# Side-chain changes in a minibinder against a DNA specificity protein

The target was a Type I restriction modification DNA specificity domain-containing protein from Mycoplasmatota. Its modelled binding site combined helical surfaces with short strands and a loop near the N-terminus.

Target sequence: MKKNQGFYTWIEGKVGDLFYLKRGKVILQNFIENNRGKFPVYSSQTENNGELGKINTYDFNGEFITWTTDGAHAGTIFYRNGKFSITDRCGIVEIKNLKLFDYFWTSKSLAMISKQYVNNSSANAKLMIHQLSDINFNFPCLKEQQKIGQLFYTLDKIVSLYERKINLFEKLENISCRICL

The binder had 74 residues, with two main helices joined by a long loop.

Starting sequence: MTKADAKQLLAELKKAKSDLQDIFGSFPPADSEEFADDSPEERAIDAKRRAQNFNYGMGLRKILEKKAREVLAS

Backbone model:
Amino acid sequence: MKKNQGFYTWIEGKVGDLFYLKRGKVILQNFIENNRGKFPVYSSQTENNGELGKINTYDFNGEFITWTTDGAHAGTIFYRNGKFSITDRCGIVEIKNLKLFDYFWTSKSLAMISKQYVNNSSANAKLMIHQLSDINFNFPCLKEQQKIGQLFYTLDKIVSLYERKINLFEKLENISCRICL
Amino acid sequence: MTKADAKQLLAELKKAKSDLQDIFGSFPPADSEEFADDSPEERAIDAKRRAQNFNYGMGLRKILEKKAREVLAS
């Protein structure tokens, strides 16, 4: 799979082999109300950046990727950087080897493919750990991920400044769905 | 956004287009000799993933270009 000068073949691996996957814990609304603070709790919604509320403790600190496991917006991927918790309707994707992966690029690349794997049973759409684990994921070297990721980050910030995030996100999803390769 | 902001944004988007083309636009075709050792299926999947990233970046750029040009035309 080696290329000539300046080009690298993208490597393929399974998400479950490349990343640690785990689900959150039960965090009920009354717990949130009784333990108010400054640290977000993420769940399965997409409104308010996926935030269900804020509590005075956190289970995670640093860079992570989260995904929504069930509901109308199952399979939504978020980049996270900070102190937070997640409910059991949300999961964590954690990079095993930071010499191989950039969190922001990885979150965007996973977001391009995750919805295809959602199980759309009639009652409740789901993307569970075993489904996410089996996804084939393709990636370039870390330096290329960082170049692509910085470009995407800059564009996303500009879009956030000039448009409502939800409306532009829907347009971007439509553009991604038009890829015919 | 002001007209000055829109002009600055168009300049930044021109650079973003060049950067996307430098990263992705030089990919050999899936049937090129550069990929001759890979199976046809491996080349098709690699090309699809690269195109998904390229089209995401180009799509963002096109949305922002349209907005900036609307401001300049007003």

Every structure and outcome here reflects a prediction of the interface rather than a laboratory measurement. Each step mutated the template, meaning the best design so far, and only improvements were carried forward.

## 1. K48L and Q52Y

K48L with Q52Y, both in helix 2, was predicted to come out behind the template. Binder K48 had made no consistent contact, and Q52 had only grazed target M112, I113 and Q116. The variant could not be placed reliably, so its contacts offered no explanation.

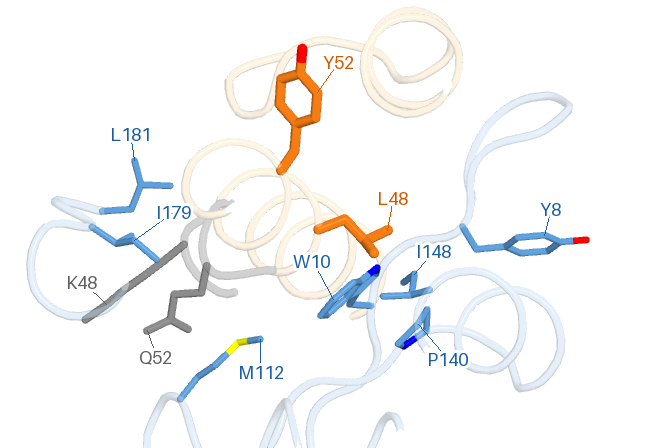
K48L and Q52Y laid onto the earlier pose near target W10 and M112, with old side chains gray, new ones orange and target residues blue. The close-ups each come from a single predicted structure, whose polar contacts are dashed; the text goes by what most predictions agree on, which may be fewer bonds.

## 2. R49G

R49G, in helix 2, was a predicted winner by a large margin and became the template. The arginine had rested against target W10 and hydrogen-bonded to target N138, whereas glycine hardly reached either. The binder shifted, bringing its D5, L9 and I45 against target K165, Y162 and I11, respectively, while giving up contacts with target I158 and D156. Despite its hydrogen bond, the long arginine may have obstructed a better overall fit.

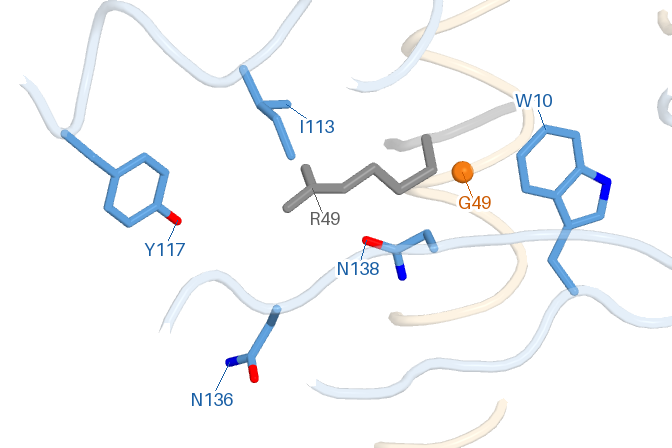
R49G beside target W10 and N138.

## 3. E12V and N53F

Predicted affinity following E12V in helix 1 and N53F in helix 2 was lower. Valine settled against target I158, which glutamate had only brushed. Phenylalanine touched more of the target than asparagine had, but sacrificed the hydrogen bond to target W105, and binder Y56 lost its hold on target K108. This step alone could not assign the blame.

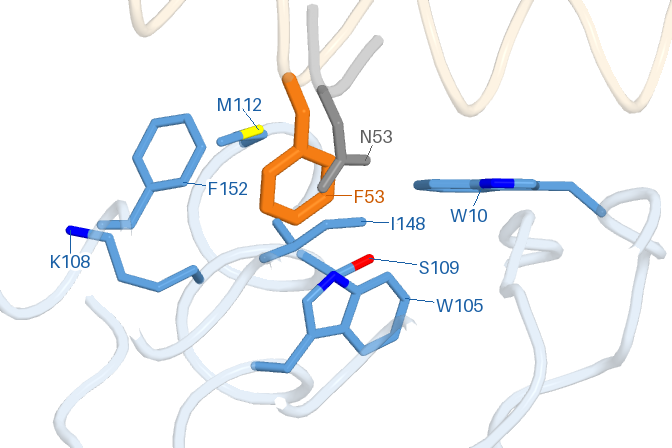
N53F among target W10, W105, M112 and F152.

## 4. E12Y and D46M

E12Y in helix 1 with D46M in helix 2 was expected to trail the template. Tyrosine lay against target T154 and I158. Methionine still touched target W10 but lost aspartate's hydrogen bond to its backbone, and the salt bridge from binder D5 to target K165 disappeared. The added packing apparently did not repay the combined losses.

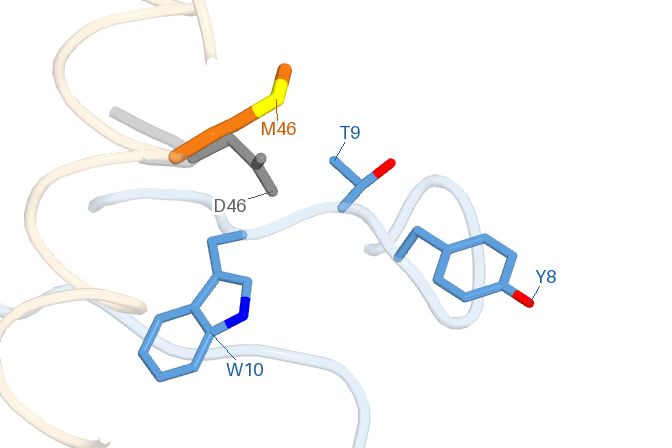
D46M beside target Y8, T9 and W10.

## 5. E12D

E12D, in helix 1, was neutral for predicted binding. The shorter side chain kept the negative charge and only skimmed target I158 and Y162, consistent with a peripheral position where either acid would serve.

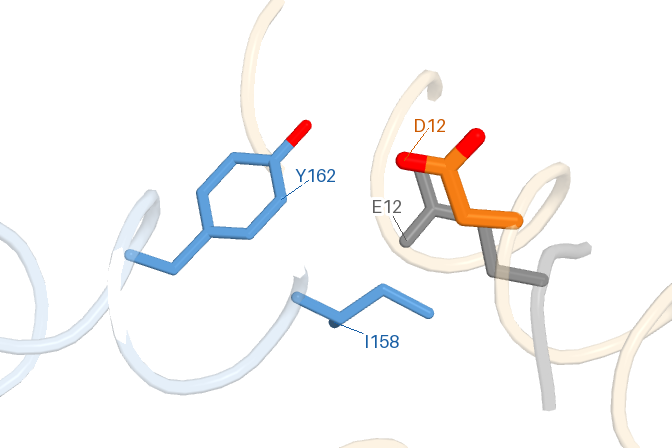
E12D near target I158 and Y162.

## 6. N53F

Computed affinity following N53F alone, in helix 2, was lower. The ring again reached target K108, S109 and I148 at the expense of the hydrogen bond to target W105, and binder I45 lost its contacts. This largely hydrophobic pocket seemed to prefer a compact polar partner for its tryptophan over additional bulk.

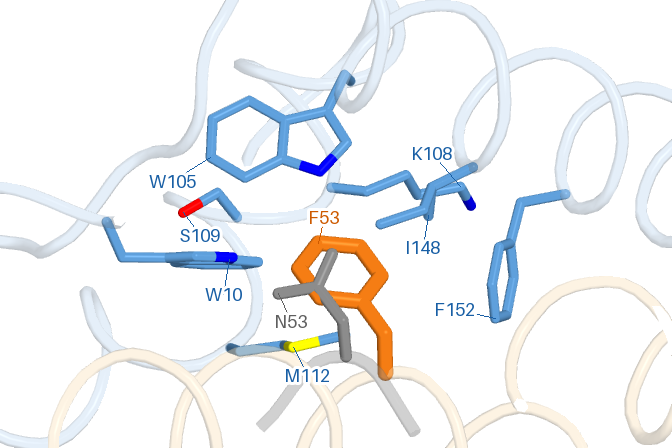
N53F among target W105, K108, S109 and I148.

## 7. I45E and N53S

I45E with N53S, both in helix 2, was predicted to fall far behind the template. Binder I45 had lain against target I11 and E12, so glutamate there might have met charge repulsion, while serine might have been too short to reach target W105. Both ideas remained conjecture, because the variant had no dependable placement.

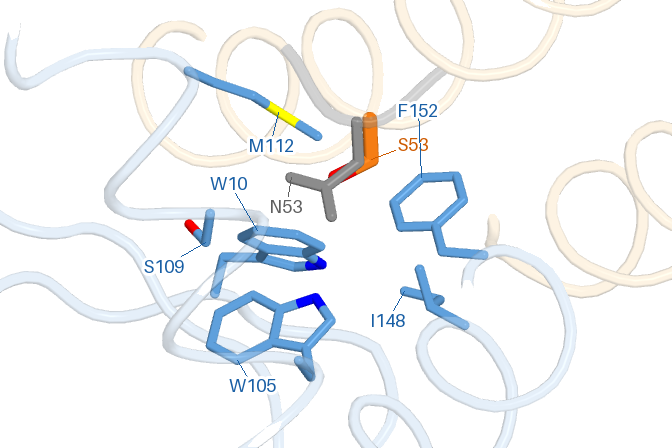
N53S with target W105, M112 and F152.

## 8. I23H and L60I

I23H in helix 1 with L60I in helix 2 was a winner for modelled binding, and both were carried forward. Histidine kept the contact with target K147, touched target L151 and hydrogen-bonded to target E144, which isoleucine's side chain could not do. Binder I60 retained target L155 but released V159. Histidine plausibly suited this border between charged and nonpolar surface, although neither mutation was examined alone.

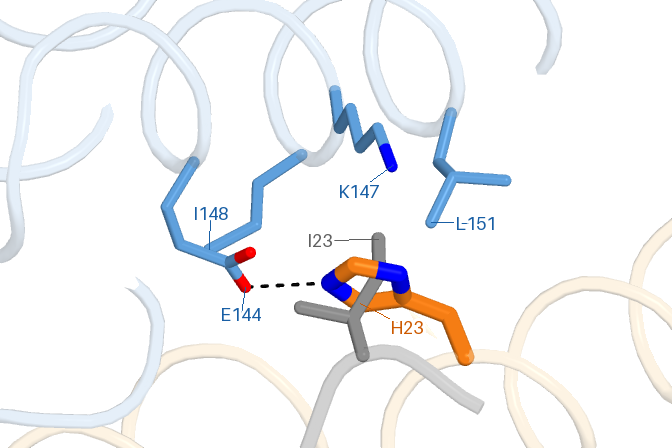
I23H beside target E144, K147 and L151.

## 9. I45Y and I60V

Predicted affinity following I45Y and I60V, both in helix 2, was far lower. Binder I45 had covered target W10, I11 and E12, but tyrosine merely grazed target T9 in a shifted pose, and the binder's loop lost contacts with target Y8 and E144. Valine still met target L155, making the bulky tyrosine the likelier cause.

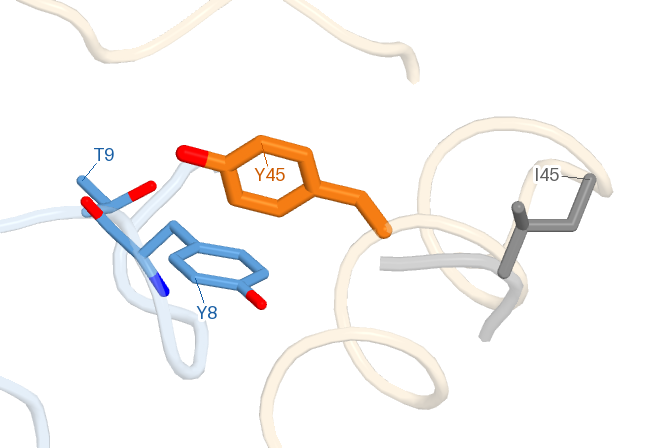
I45Y near target Y8 and T9, with the old binder laid onto the new pose.

## 10. D38G and N53H

D38G in the loop with N53H in helix 2 was expected to finish far behind the template. Neither residue at binder position 38 engaged the target consistently. As the binder shifted, histidine left the pocket at target W105 for target Y8 and W10, hydrogen-bonding to target E144. Vacating the pocket was probably costly, though glycine could also have loosened the loop.

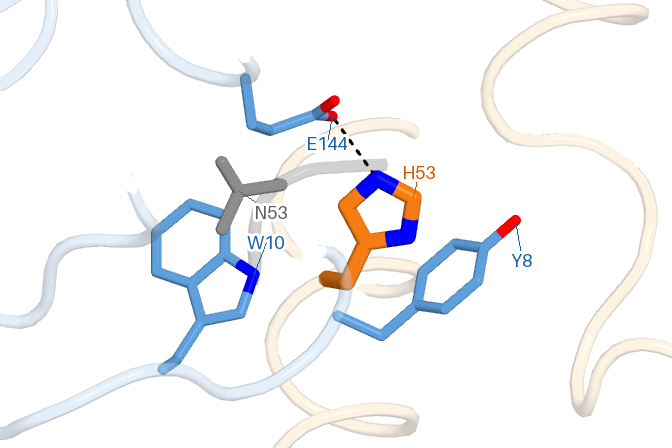
N53H near target Y8, W10 and E144, with the old binder laid onto the new pose.

## 11. L9V and G57L

L9V in helix 1 with G57L in helix 2 lost on predicted binding. Leucine filled space against target L151, F152 and L155, where glycine had made little contact, and binder position 9 exchanged target Y162 for I158. However, binder M1, D5 and H23 each lost packing, suggesting that the pair disturbed the seating of helix 1.

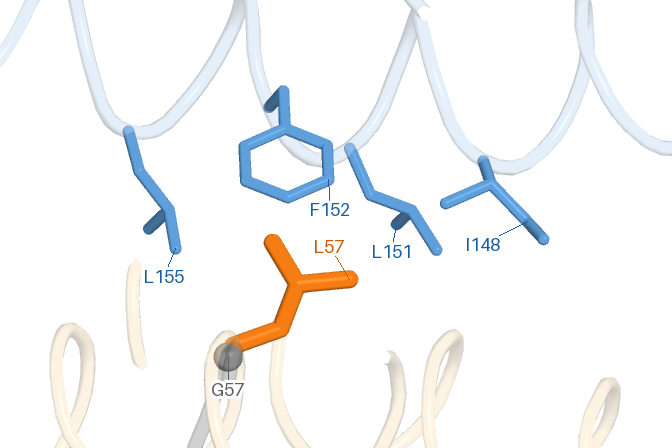
G57L against target L151, F152 and L155.

## 12. F27L

Modelled affinity following the loop mutation F27L was essentially unchanged. Leucine stayed on target Y8 and traded target E144 for F7, so an aromatic ring appeared unnecessary here.

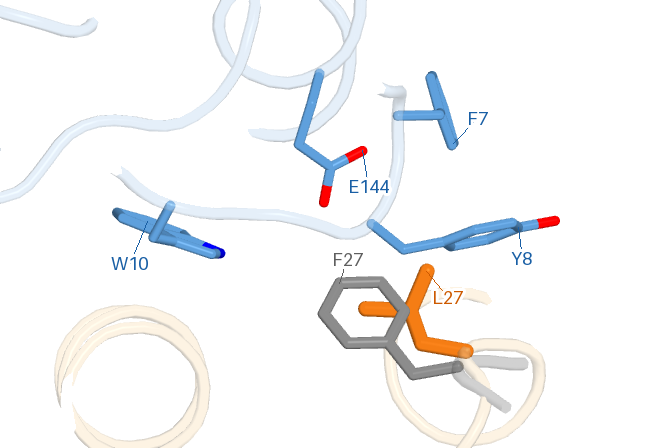
F27L near target F7, Y8 and E144.

## 13. F27A and I60V

F27A in the loop with I60V in helix 2 was predicted to come out level with the template. Alanine gave up most of the ring's contact with target Y8 and E144, while valine preserved that with target L155. The tolerance of valine here strengthened the case against I45Y in step 9.

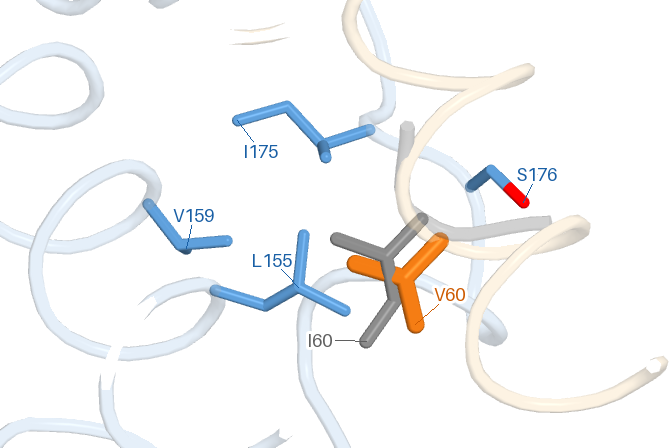
I60V near target L155, V159 and I175.

## 14. D46I and R61I

D46I with R61I, both in helix 2, won on predicted binding and became the template. Binder I46 replaced a hydrogen bond to the target backbone with packing against target T9 and W10, and binder R50 gained a hydrogen bond to the backbone of target Y8. Binder I61 reached target L155, where arginine had lacked a stable partner. Either hydrophobic addition could have driven the gain. Since the variant containing D46M had fared worse, nonpolar character at position 46 was no guarantee of improvement.

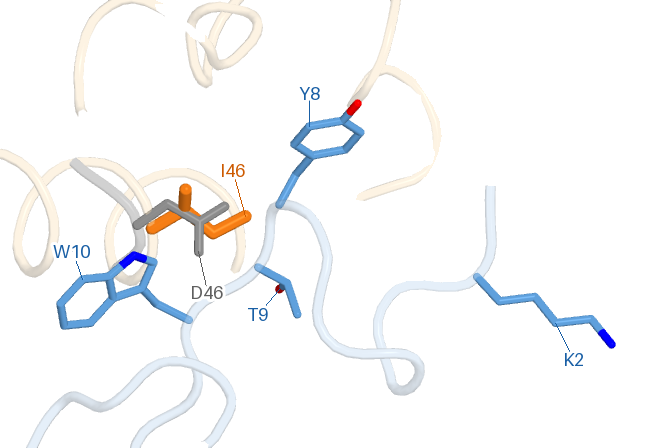
D46I beside target Y8, T9 and W10.

## 15. I45V and I63R

Computed affinity following I45V and I63R, both in helix 2, was about the same. Valine, branched like isoleucine, kept target W10, I11 and E12 and added N138. Arginine lost the contact between binder I63 and target I175 without evident net cost.

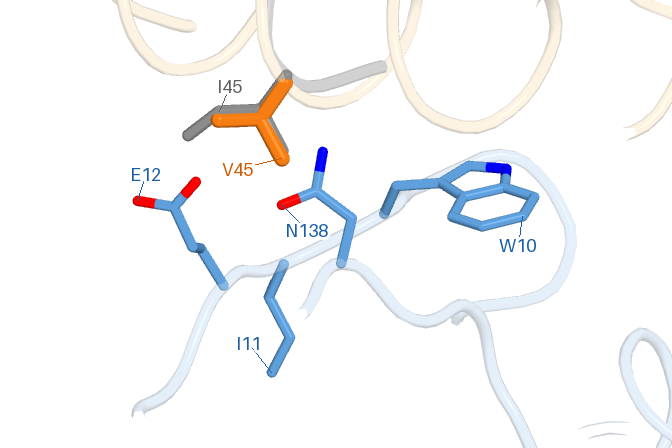
I45V against target W10, I11, E12 and N138.

## 16. F27M and I63R

F27M in the loop with I63R in helix 2 was expected to tie with the template. Methionine retained target Y8 but not E144, and arginine again left target I175. Both binder positions therefore appeared permissive.

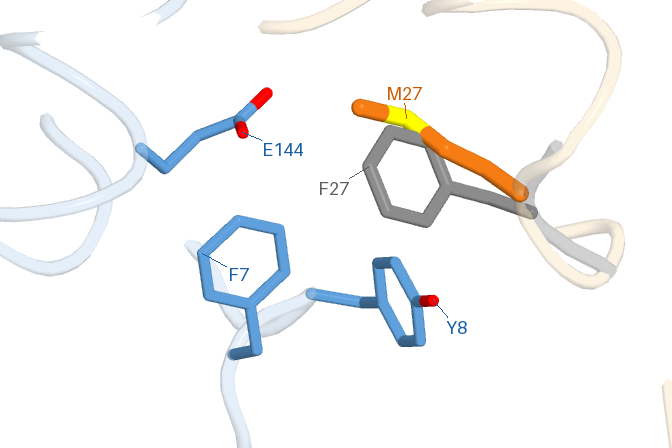
F27M near target F7, Y8 and E144.

## 17. R50Q and Q52M

R50Q with Q52M, both in helix 2, was neutral for modelled binding. Glutamine lost arginine's hydrogen bond to the backbone of target Y8 and most of its contact with target W10, while methionine turned a glancing contact with target M112 into packing. The effects may have cancelled, or both may have been small.

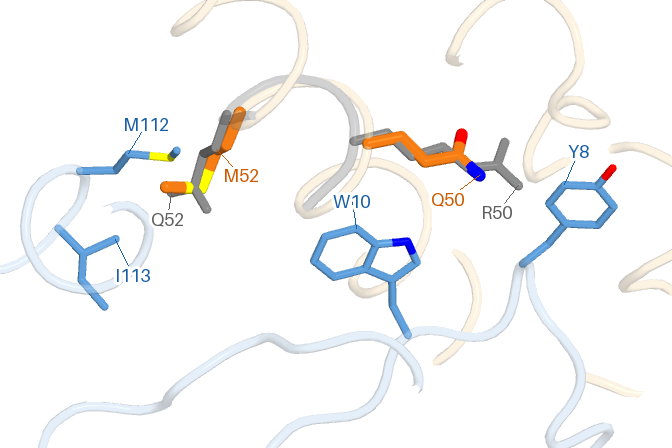
R50Q and Q52M near target Y8, W10, M112 and I113.

## The resulting design and the target's preferences

The best design came from step 14 and carried I23H, D46I, R49G, L60I and R61I. It ranked far above the start, with a confidently predicted interface.

Final sequence: MTKADAKQLLAELKKAKSDLQDHFGSFPPADSEEFADDSPEERAIIAKGRAQNFNYGMGIIKILEKKAREVLAS

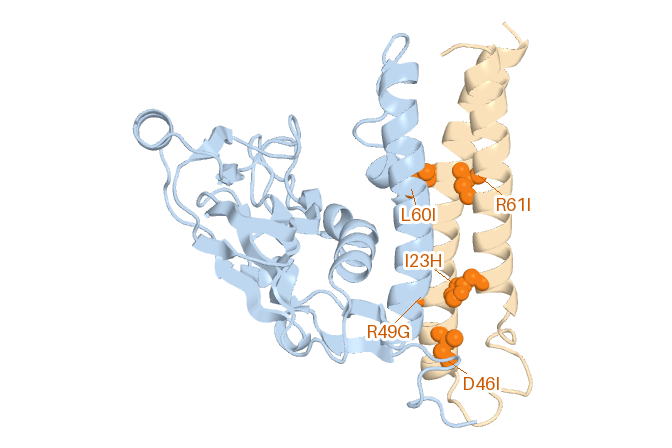
The final complex, with the target pale blue, the binder pale orange and side chains differing from the start as orange spheres.

The predictions favored a hydrophobic interface punctuated by specific polar contacts. At its centre, binder N53 hydrogen-bonded to target W105, while binder Y56 covered target K108, M112 and F152. Around target W10, the preferred binder had glycine at 49, isoleucine or valine at 45, and isoleucine at 46. Branched aliphatic residues at binder positions 60 and 61 met target L155. Along helix 1, binder H23 paired with target E144, binder D5 with target K165, and binder L9 and F24 with target Y162 and I148, respectively. Binder positions 27 and 63 tolerated change.

The predictions disfavored arginine at binder position 49 and every variant replacing N53. On evidence from paired mutations only, they also argued against glutamate or tyrosine at 45 and against combining L9V with G57L. Extra bulk was generally unrewarded when it displaced existing contacts.